The target was the HipA N-terminal subdomain 1 domain-containing protein.

Target sequence: MKQAIVYWKTLKAGILTESDEGYSFAYDKDYLTMPEAQGISLTMPLREEPFQSNMLHPFFDGLIPEGWLLDIAQKNWKIDSRDRMALLLACCRDCIGAVSIEPLNTTEDDE

Starting binder sequence: SNYSPEFLAKKALIYEAYLAQMSLLKRLYVENPGLITDEEYQRIEKEIIDRKNRRLEALYASQ

Predicted structure:
Amino acid sequence: MKQAIVYWKTLKAGILTESDEGYSFAYDKDYLTMPEAQGISLTMPLREEPFQSNMLHPFFDGLIPEGWLLDIAQKNWKIDSRDRMALLLACCRDCIGAVSIEPLNTTEDDE
Amino acid sequence: SNYSPEFLAKKALIYEAYLAQMSLLKRLYVENPGLITDEEYQRIEKEIIDRKNRRLEALYASQ
Repeated sequence: MKQAIVYWKTLKAGILTESDEGYSFAYDKDYLTMPEAQGISLTMPLREEPFQSNMLHPFFDGLIPEGWLLDIAQKNWKIDSRDRMALLLACCRDCIGAVSIEPLNTTEDDE
Repeated sequence: SNYSPEFLAKKALIYEAYLAQMSLLKRLYVENPGLITDEEYQRIEKEIIDRKNRRLEALYASQ
């Protein structure tokens, strides 16, 4: 199980989880009460119910590079291109627009 | 020109992917000297922009 903290600007917006059952994104309950809170994507509006998917959600998958840039990124970080969660965490550490992503599980080495 | 929520969501995804890839290209170029030549940078930048434009064209054509 791999988890990441998803930020909106400087606010913890929610948690993205990869497990044997696929992917789940859930907004943080405190974030949902904030008047300045916005959805991280038009495809993932603010709600209490988690977004479940067998595949990495289109918003997150779209942040992963394609083509020549993907080739360079996977060589630079030595990540298998099939490991979408690892690519996401490597590629999206910095703010991209208002969204940034940080690994939550820093004490375990996941692939 | 009242676009559906689905159209607006797809358009947003195209721009978000474009911005993410441009940001990564700049980071790799600046933080890893020698990884990407100036010529490669320009070619990758063009690839990212062209992909965005082609996807936008396809999205608008589907309306």

All structures and binding effects described here, however plausible, were computed rather than measured.

## Mutant 1: E16D

The first change, E16D, shortened a residue in the binder's first helix that rested against target F59. The mutant came out ahead in the prediction and became the parent sequence. D16 kept both the charge and the F59 contact, so the contacts did not explain the gain.

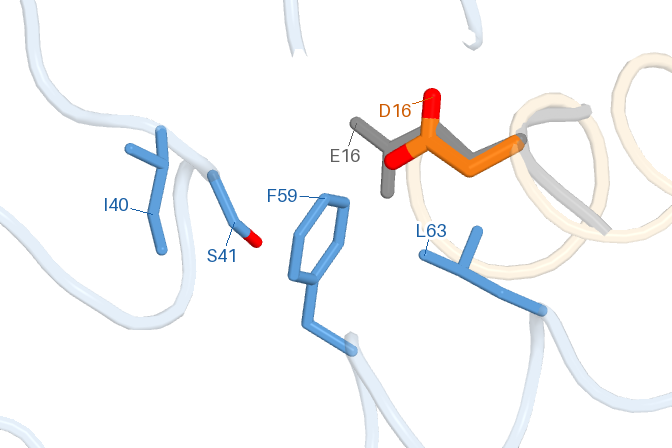
E16D near target I40, S41, F59 and L63, with the old side chain gray, the new one orange and target residues blue. Throughout, dashed lines are the polar contacts of just the one model drawn; some don't hold up in repeat predictions, and the text doesn't count them.

## Mutant 2: D16E and E47N

D16E restored glutamate beside target F59, while E47N replaced a second-helix residue hydrogen-bonded to the backbone of target W68. The pair was predicted to destabilize the complex and was dropped. E16 still met F59, but N47 only grazed W68. Undoing the earlier gain may have been enough to account for the loss.

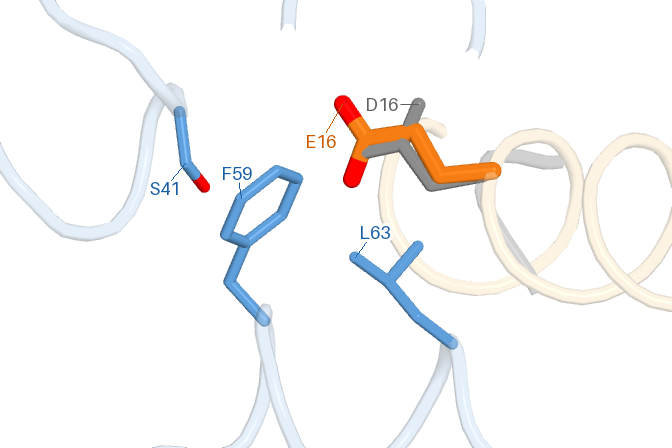
D16E beside target S41, F59 and L63.

## Mutant 3: R51K

Binder R51, which lay against target E66 and formed a salt bridge with it, became lysine. This poorer predicted binder was discarded. K51 kept the bridge but not the packing. Elsewhere, binder Q21 gained backbone hydrogen bonds to target G62 and I64, while binder E47 lost its bond to W68 and binder R55 its bridge to E66. The cost may have come from this wider rearrangement.

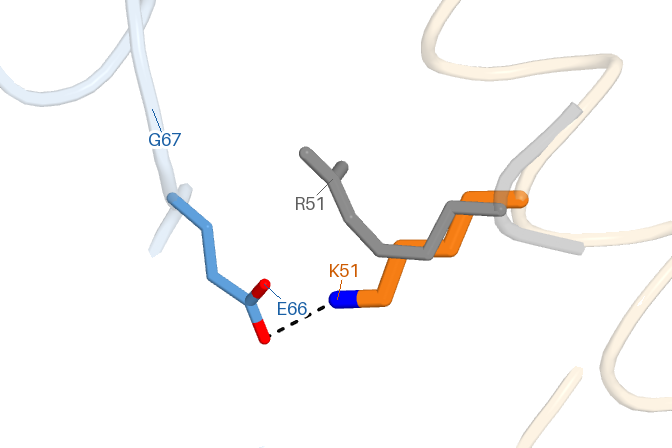
R51K with target E66 and G67.

## Mutant 4: Q21M and L24I

Q21M altered a residue touching target P65, and L24I one nestled among target P65, L69, W77 and C91. Together they were expected to reduce affinity, and neither was kept. M21 spread across target L63, I64, P65 and L69, but I24 missed W77, and binder E47 lost its hydrogen bond. A β-branched side chain may have suited position 24 less well, although neither change was tested alone.

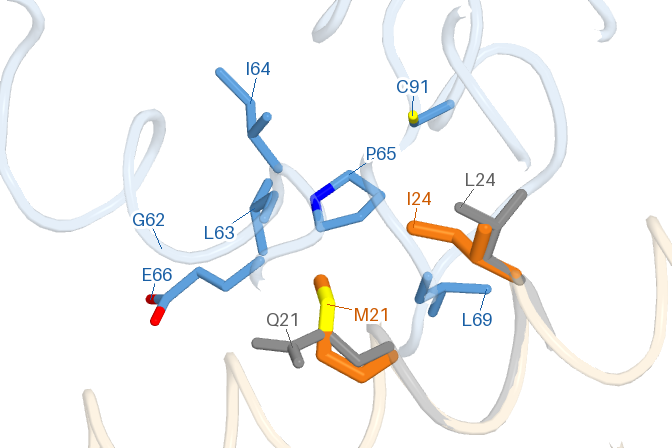
L24I and Q21M among target G62, L63, I64, P65, E66, L69 and C91.

## Mutant 5: L13R and E40K

L13R and E40K placed positive charges where the leucine had contacted target T43, P58 and F59 and the glutamate had contacted target W68. The mutant fell behind the parent sequence in the prediction. R13 retained only P58, K40 merely brushed target I72, and binder D16 left F59. Arginine was probably a poor match for this largely nonpolar patch, though the lysine may also have contributed.

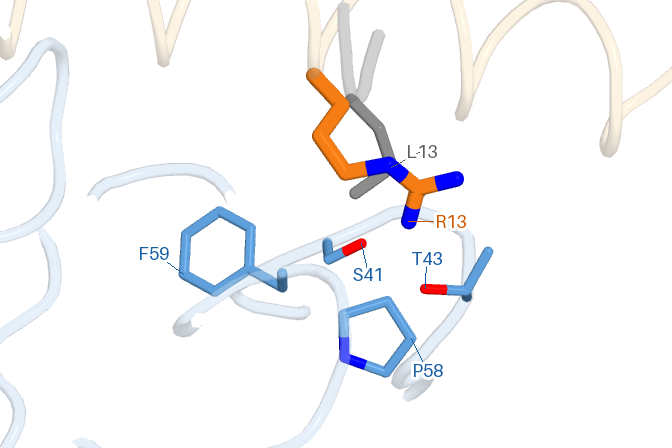
L13R near target S41, T43, P58 and F59.

## Mutant 6: S23N

S23N enlarged a residue in marginal contact with target D94 and C95. Predicted affinity hardly moved, and serine was retained. N23 skimmed target C95 and I96, and binder L19 settled against I96. Position 23 seemed too peripheral to matter much.

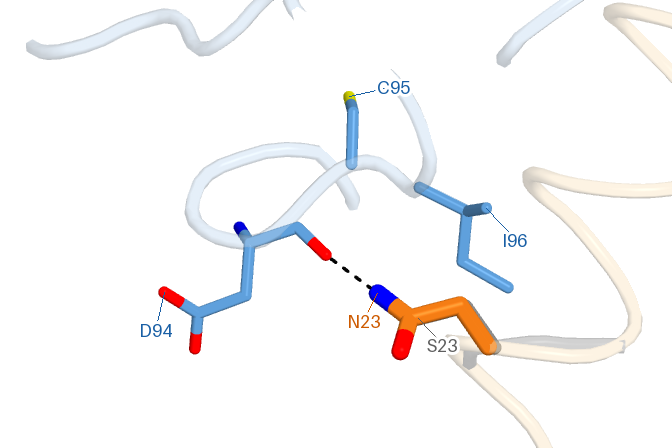
S23N alongside target D94, C95 and I96.

## Mutant 7: E47L

E47L removed the carboxylate that hydrogen-bonded to the backbone of target W68. The mutant drew level in the prediction and was not adopted. L47 leaned on W68 instead, while binder R51 lost its salt bridge to target E66. Nonpolar contact may have offset these losses, or the polar interactions may have contributed little.

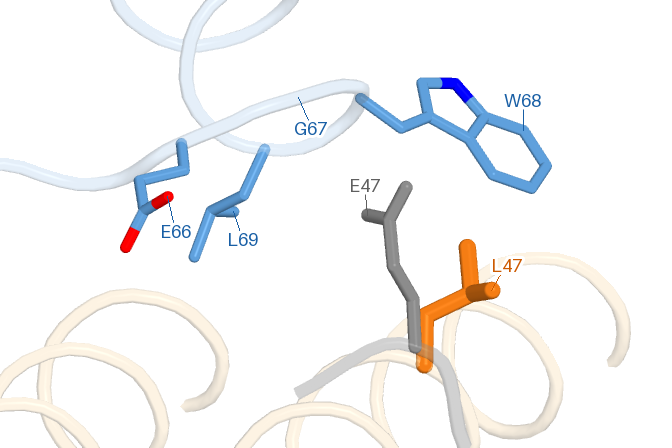
E47L with target E66, G67, W68 and L69.

## Mutant 8: A17K and R51E

A17K lengthened a residue lying against target G62, and R51E reversed a charge paired with target E66. The result was a far poorer predicted binder and was set aside. K17 bridged to E66 and hydrogen-bonded to the target backbone at G62 and I64, but E51 made no lasting contact. Binder L13 also lost target T43 and P58, and binder D16 lost F59. Repulsion at position 51 and crowding at 17 were both plausible causes.

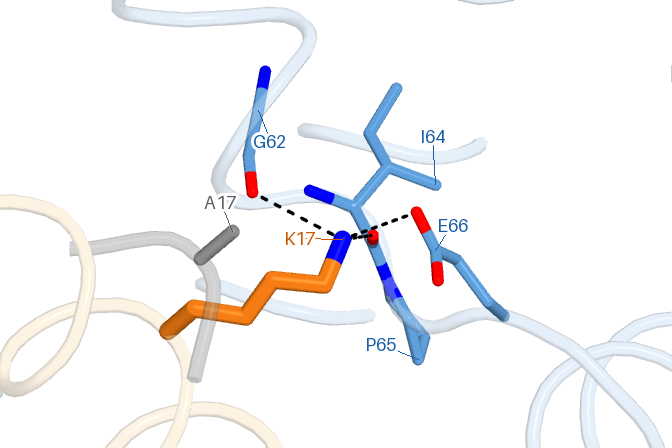
A17K near target G62, I64, P65 and E66.

## Mutant 9: N32M

In the binder's loop, N32M replaced a residue that scarcely reached target N76. No appreciable effect on affinity was predicted, so the parent sequence stood. M32 made fuller contact with N76 while binder L24 slipped off target W77, possibly an even trade.

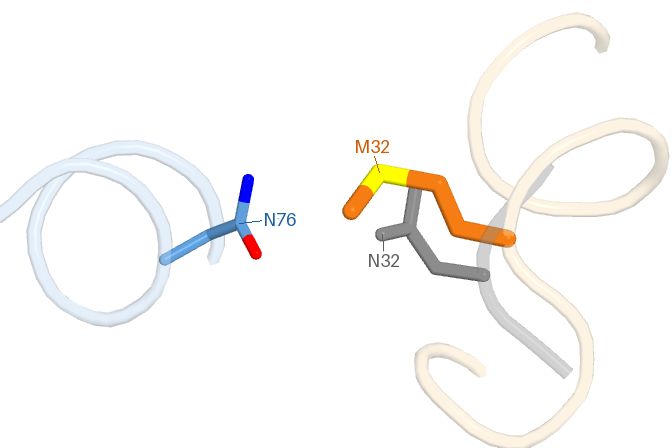
N32M beside target N76.

## Mutant 10: D16N and L19P

D16N neutralized the residue next to target F59, and L19P replaced one lightly touching target I96. The mutant came out neither ahead nor behind in the prediction and was not kept. Both new residues contacted I96 and binder Q21 reached target L69, whereas binder A9, L13 and A20 lost target L42, T43 and I96, respectively. Proline usually strains a helix, and the contacts did not clearly explain why it was tolerated.

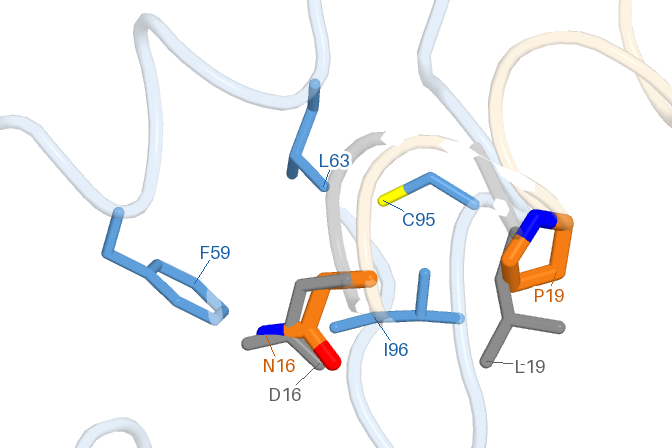
D16N and L19P with target F59, L63, C95 and I96.

## Mutant 11: R27P and I48T

R27P removed an arginine hydrogen-bonded to the backbone of target A90 and C91, while I48T altered a residue at the fringe of target L69. The combination was predicted to destabilize the complex greatly and was rejected. Neither new residue held on to the target. Although binder Q21 gained a hydrogen bond to target E66, binder A20, L24 and L25 lost target I96, W77 and L69, respectively. Proline probably distorted the helix as well as removing an anchor, but its effect was not isolated.

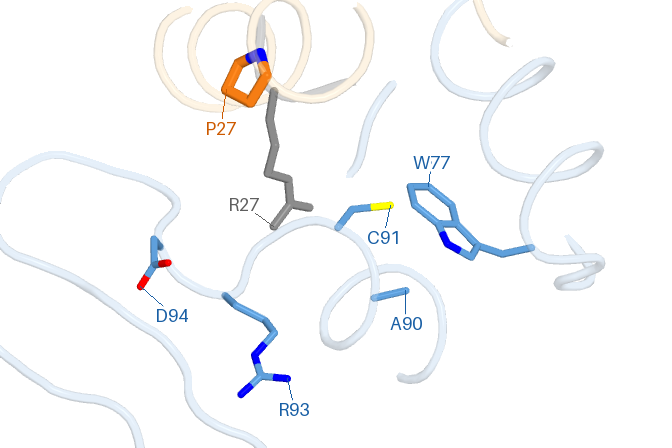
R27P near target W77, A90, C91, R93 and D94.

## Mutant 12: R27Q and I44V

R27Q exchanged the same backbone-binding arginine for glutamine, and I44V trimmed a residue resting on target W68 and L69. These changes were expected to reduce affinity and were left out. V44 kept both partners, but Q27 only skirted target R93 and D94, and binder E40 lost W68. Because glutamine suits a helix, the result suggested that the arginine's own bonds mattered.

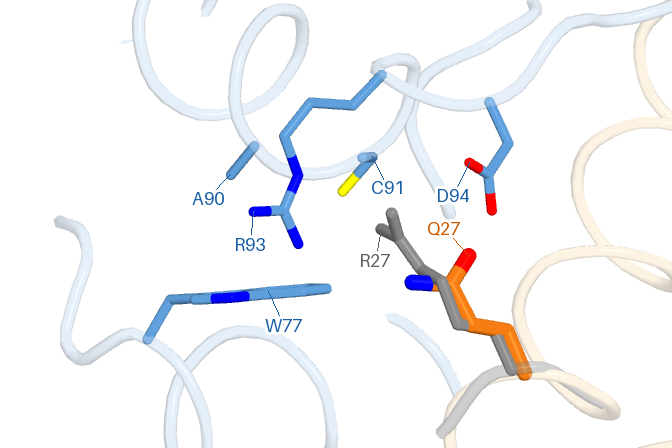
R27Q among target W77, A90, C91, R93 and D94.

## Mutant 13: A17G and E40A

A17G deleted a methyl group facing target G62, and E40A cut back a side chain lying on target W68. This better predicted binder became the parent sequence. G17 barely met G62, and A40 had no persistent contact, so new interactions did not explain the gain. Relief of crowding or removal of an unpaired charge might have helped, but the two changes were not separated.

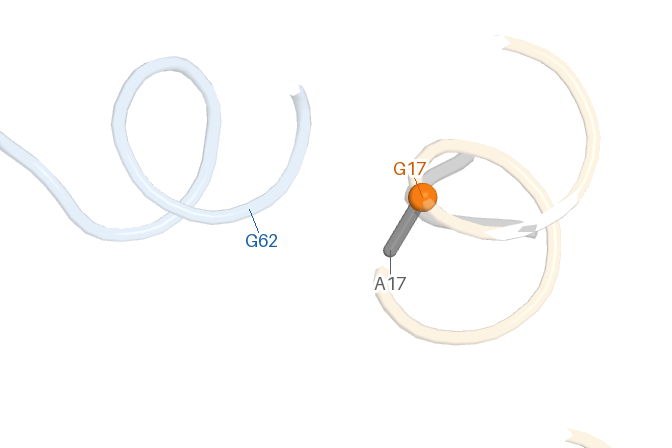
A17G opposite target G62.

## Mutant 14: S23N

S23N recurred in the new parent sequence, where the serine just reached target D94. Expected affinity was again essentially unchanged, and serine stayed. N23 now hydrogen-bonded to the backbone of target C95, but binder A20 lost target I96, which may have cancelled any benefit.

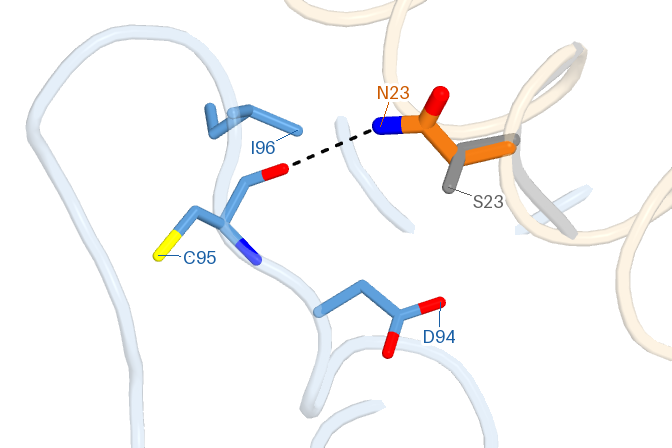
S23N near target D94, C95 and I96.

## Mutant 15: A9K

A9K put a long, charged side chain where alanine had touched target L42. The prediction placed it on a par with the parent sequence, which was retained. K9 reached both L42 and target T43, suggesting that this edge of the interface had room to spare but little to offer.

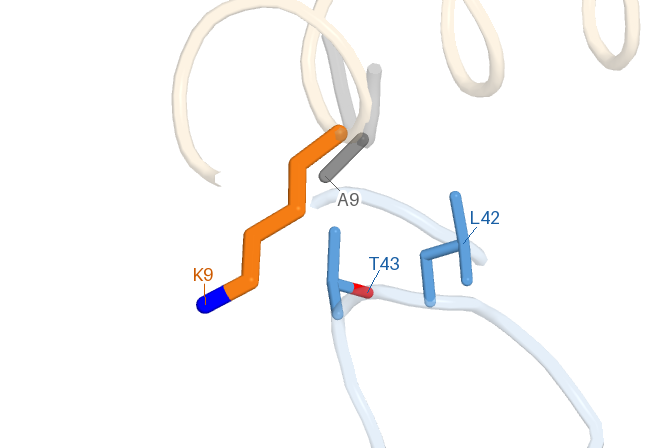
A9K beside target L42 and T43.

## Mutant 16: Q21H and N32Q

Q21H replaced the glutamine against target P65, and N32Q extended the loop residue that grazed target N76. The pair was predicted to stabilize the complex, and both changes were carried forward. H21 hydrogen-bonded to the backbone of target G62 and I64 and lay against I64, P65 and E66, whereas Q32 remained marginal. Binder R27 gained packing with target D94, and binder L24 lost W77.

Histidine seemed the likelier contributor, though it was not tested alone. Glutamine had formed similar bonds in mutant 3 without a net benefit, so the fit of the rigid ring may also have mattered.

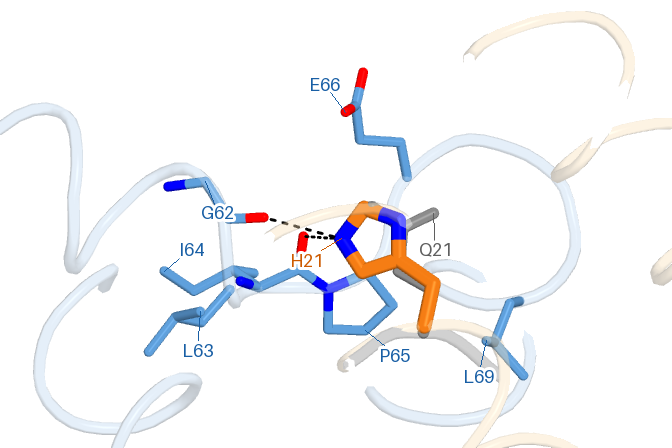
Q21H with target G62, L63, I64, P65, E66 and L69.

## Mutant 17: R43M and R51N

R43M and R51N removed two arginines, the first lying against target W68 and the second salt-bridged to target E66. The mutant was a comparable predicted binder and was not adopted. M43 preserved the W68 contact, and N51 hydrogen-bonded to E66. Positive charge therefore appeared dispensable at these positions, at least when both were changed together.

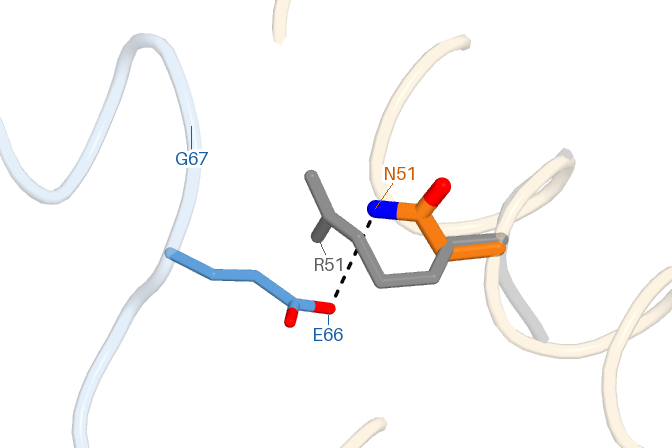
R51N next to target E66 and G67.

## Mutant 18: R27Q and I44F

R27Q replaced an arginine now bonded to the backbone of target C91 and salt-bridged to D94, while I44F enlarged the residue against target W68 and L69. The mutant came out behind in the prediction and was dropped. Q27 hardly reached D94, F44 lost L69, and binder I36 and A40 parted from target I72 and W68, respectively. The missing arginine was again a likely cause, perhaps compounded by the bulkier ring.

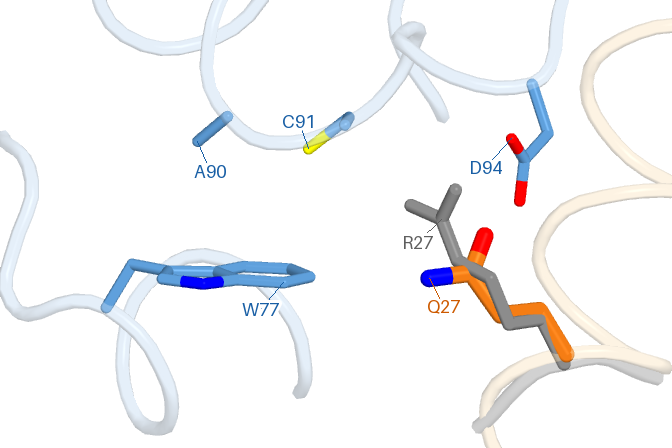
R27Q near target W77, A90, C91 and D94.

## Mutant 19: E47Q

E47Q substituted an amide for the carboxylate bonded to the backbone of target W68. It was expected neither to enhance nor to reduce affinity, and glutamate remained. Q47 made only glancing contact with W68, while binder L35 gained target N76. As with E47L, the hydrogen bond seemed expendable.

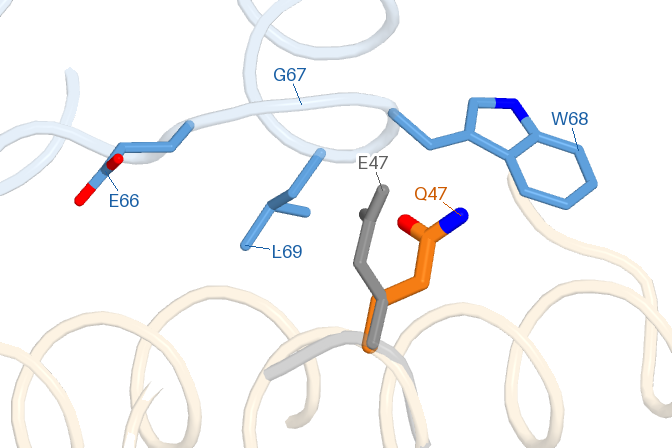
E47Q alongside target E66, G67, W68 and L69.

## The final design and the target's preferences

The best design was mutant 16, which carried E16D, A17G, Q21H, N32Q and E40A. It was a far better predicted binder than the starting sequence, and its interface was modelled with confidence.

Final binder sequence: SNYSPEFLAKKALIYDGYLAHMSLLKRLYVEQPGLITDEAYQRIEKEIIDRKNRRLEALYASQ

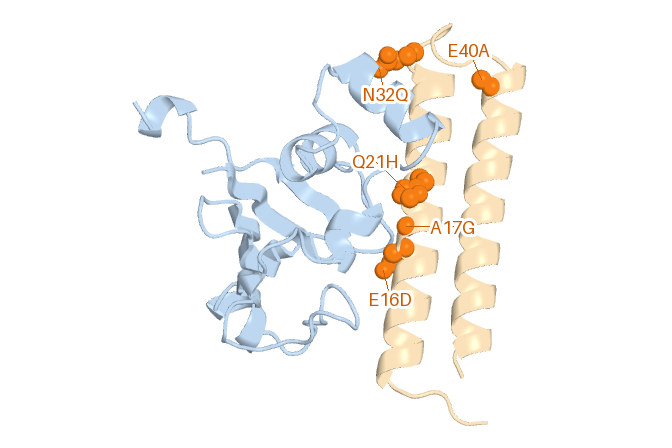
The final complex, with the target pale blue, the binder pale orange and side chains that differ from the start as orange spheres.

The predictions favored a nonpolar binder face, with L13 against target T43, P58 and F59, L24 against target P65, L69 and C91, and I44 against target W68 and L69. They also favored binder H21 and R27, whose side chains hydrogen-bonded to the target backbone. Every mutant lacking R27 fell behind, although the evidence for all these positions came from paired changes. Aspartate was preferred to glutamate at binder position 16, and the small residues G17 and A40 were favored together.

Binder positions 9, 23, 32, 43 and 47 tolerated substitution. Opposite target E66, position 51 accepted arginine or, alongside R43M, asparagine, but lysine was disfavored. The combinations that the predictions argued against most strongly were proline at 27 with threonine at 48, and lysine at 17 with an acidic residue at 51.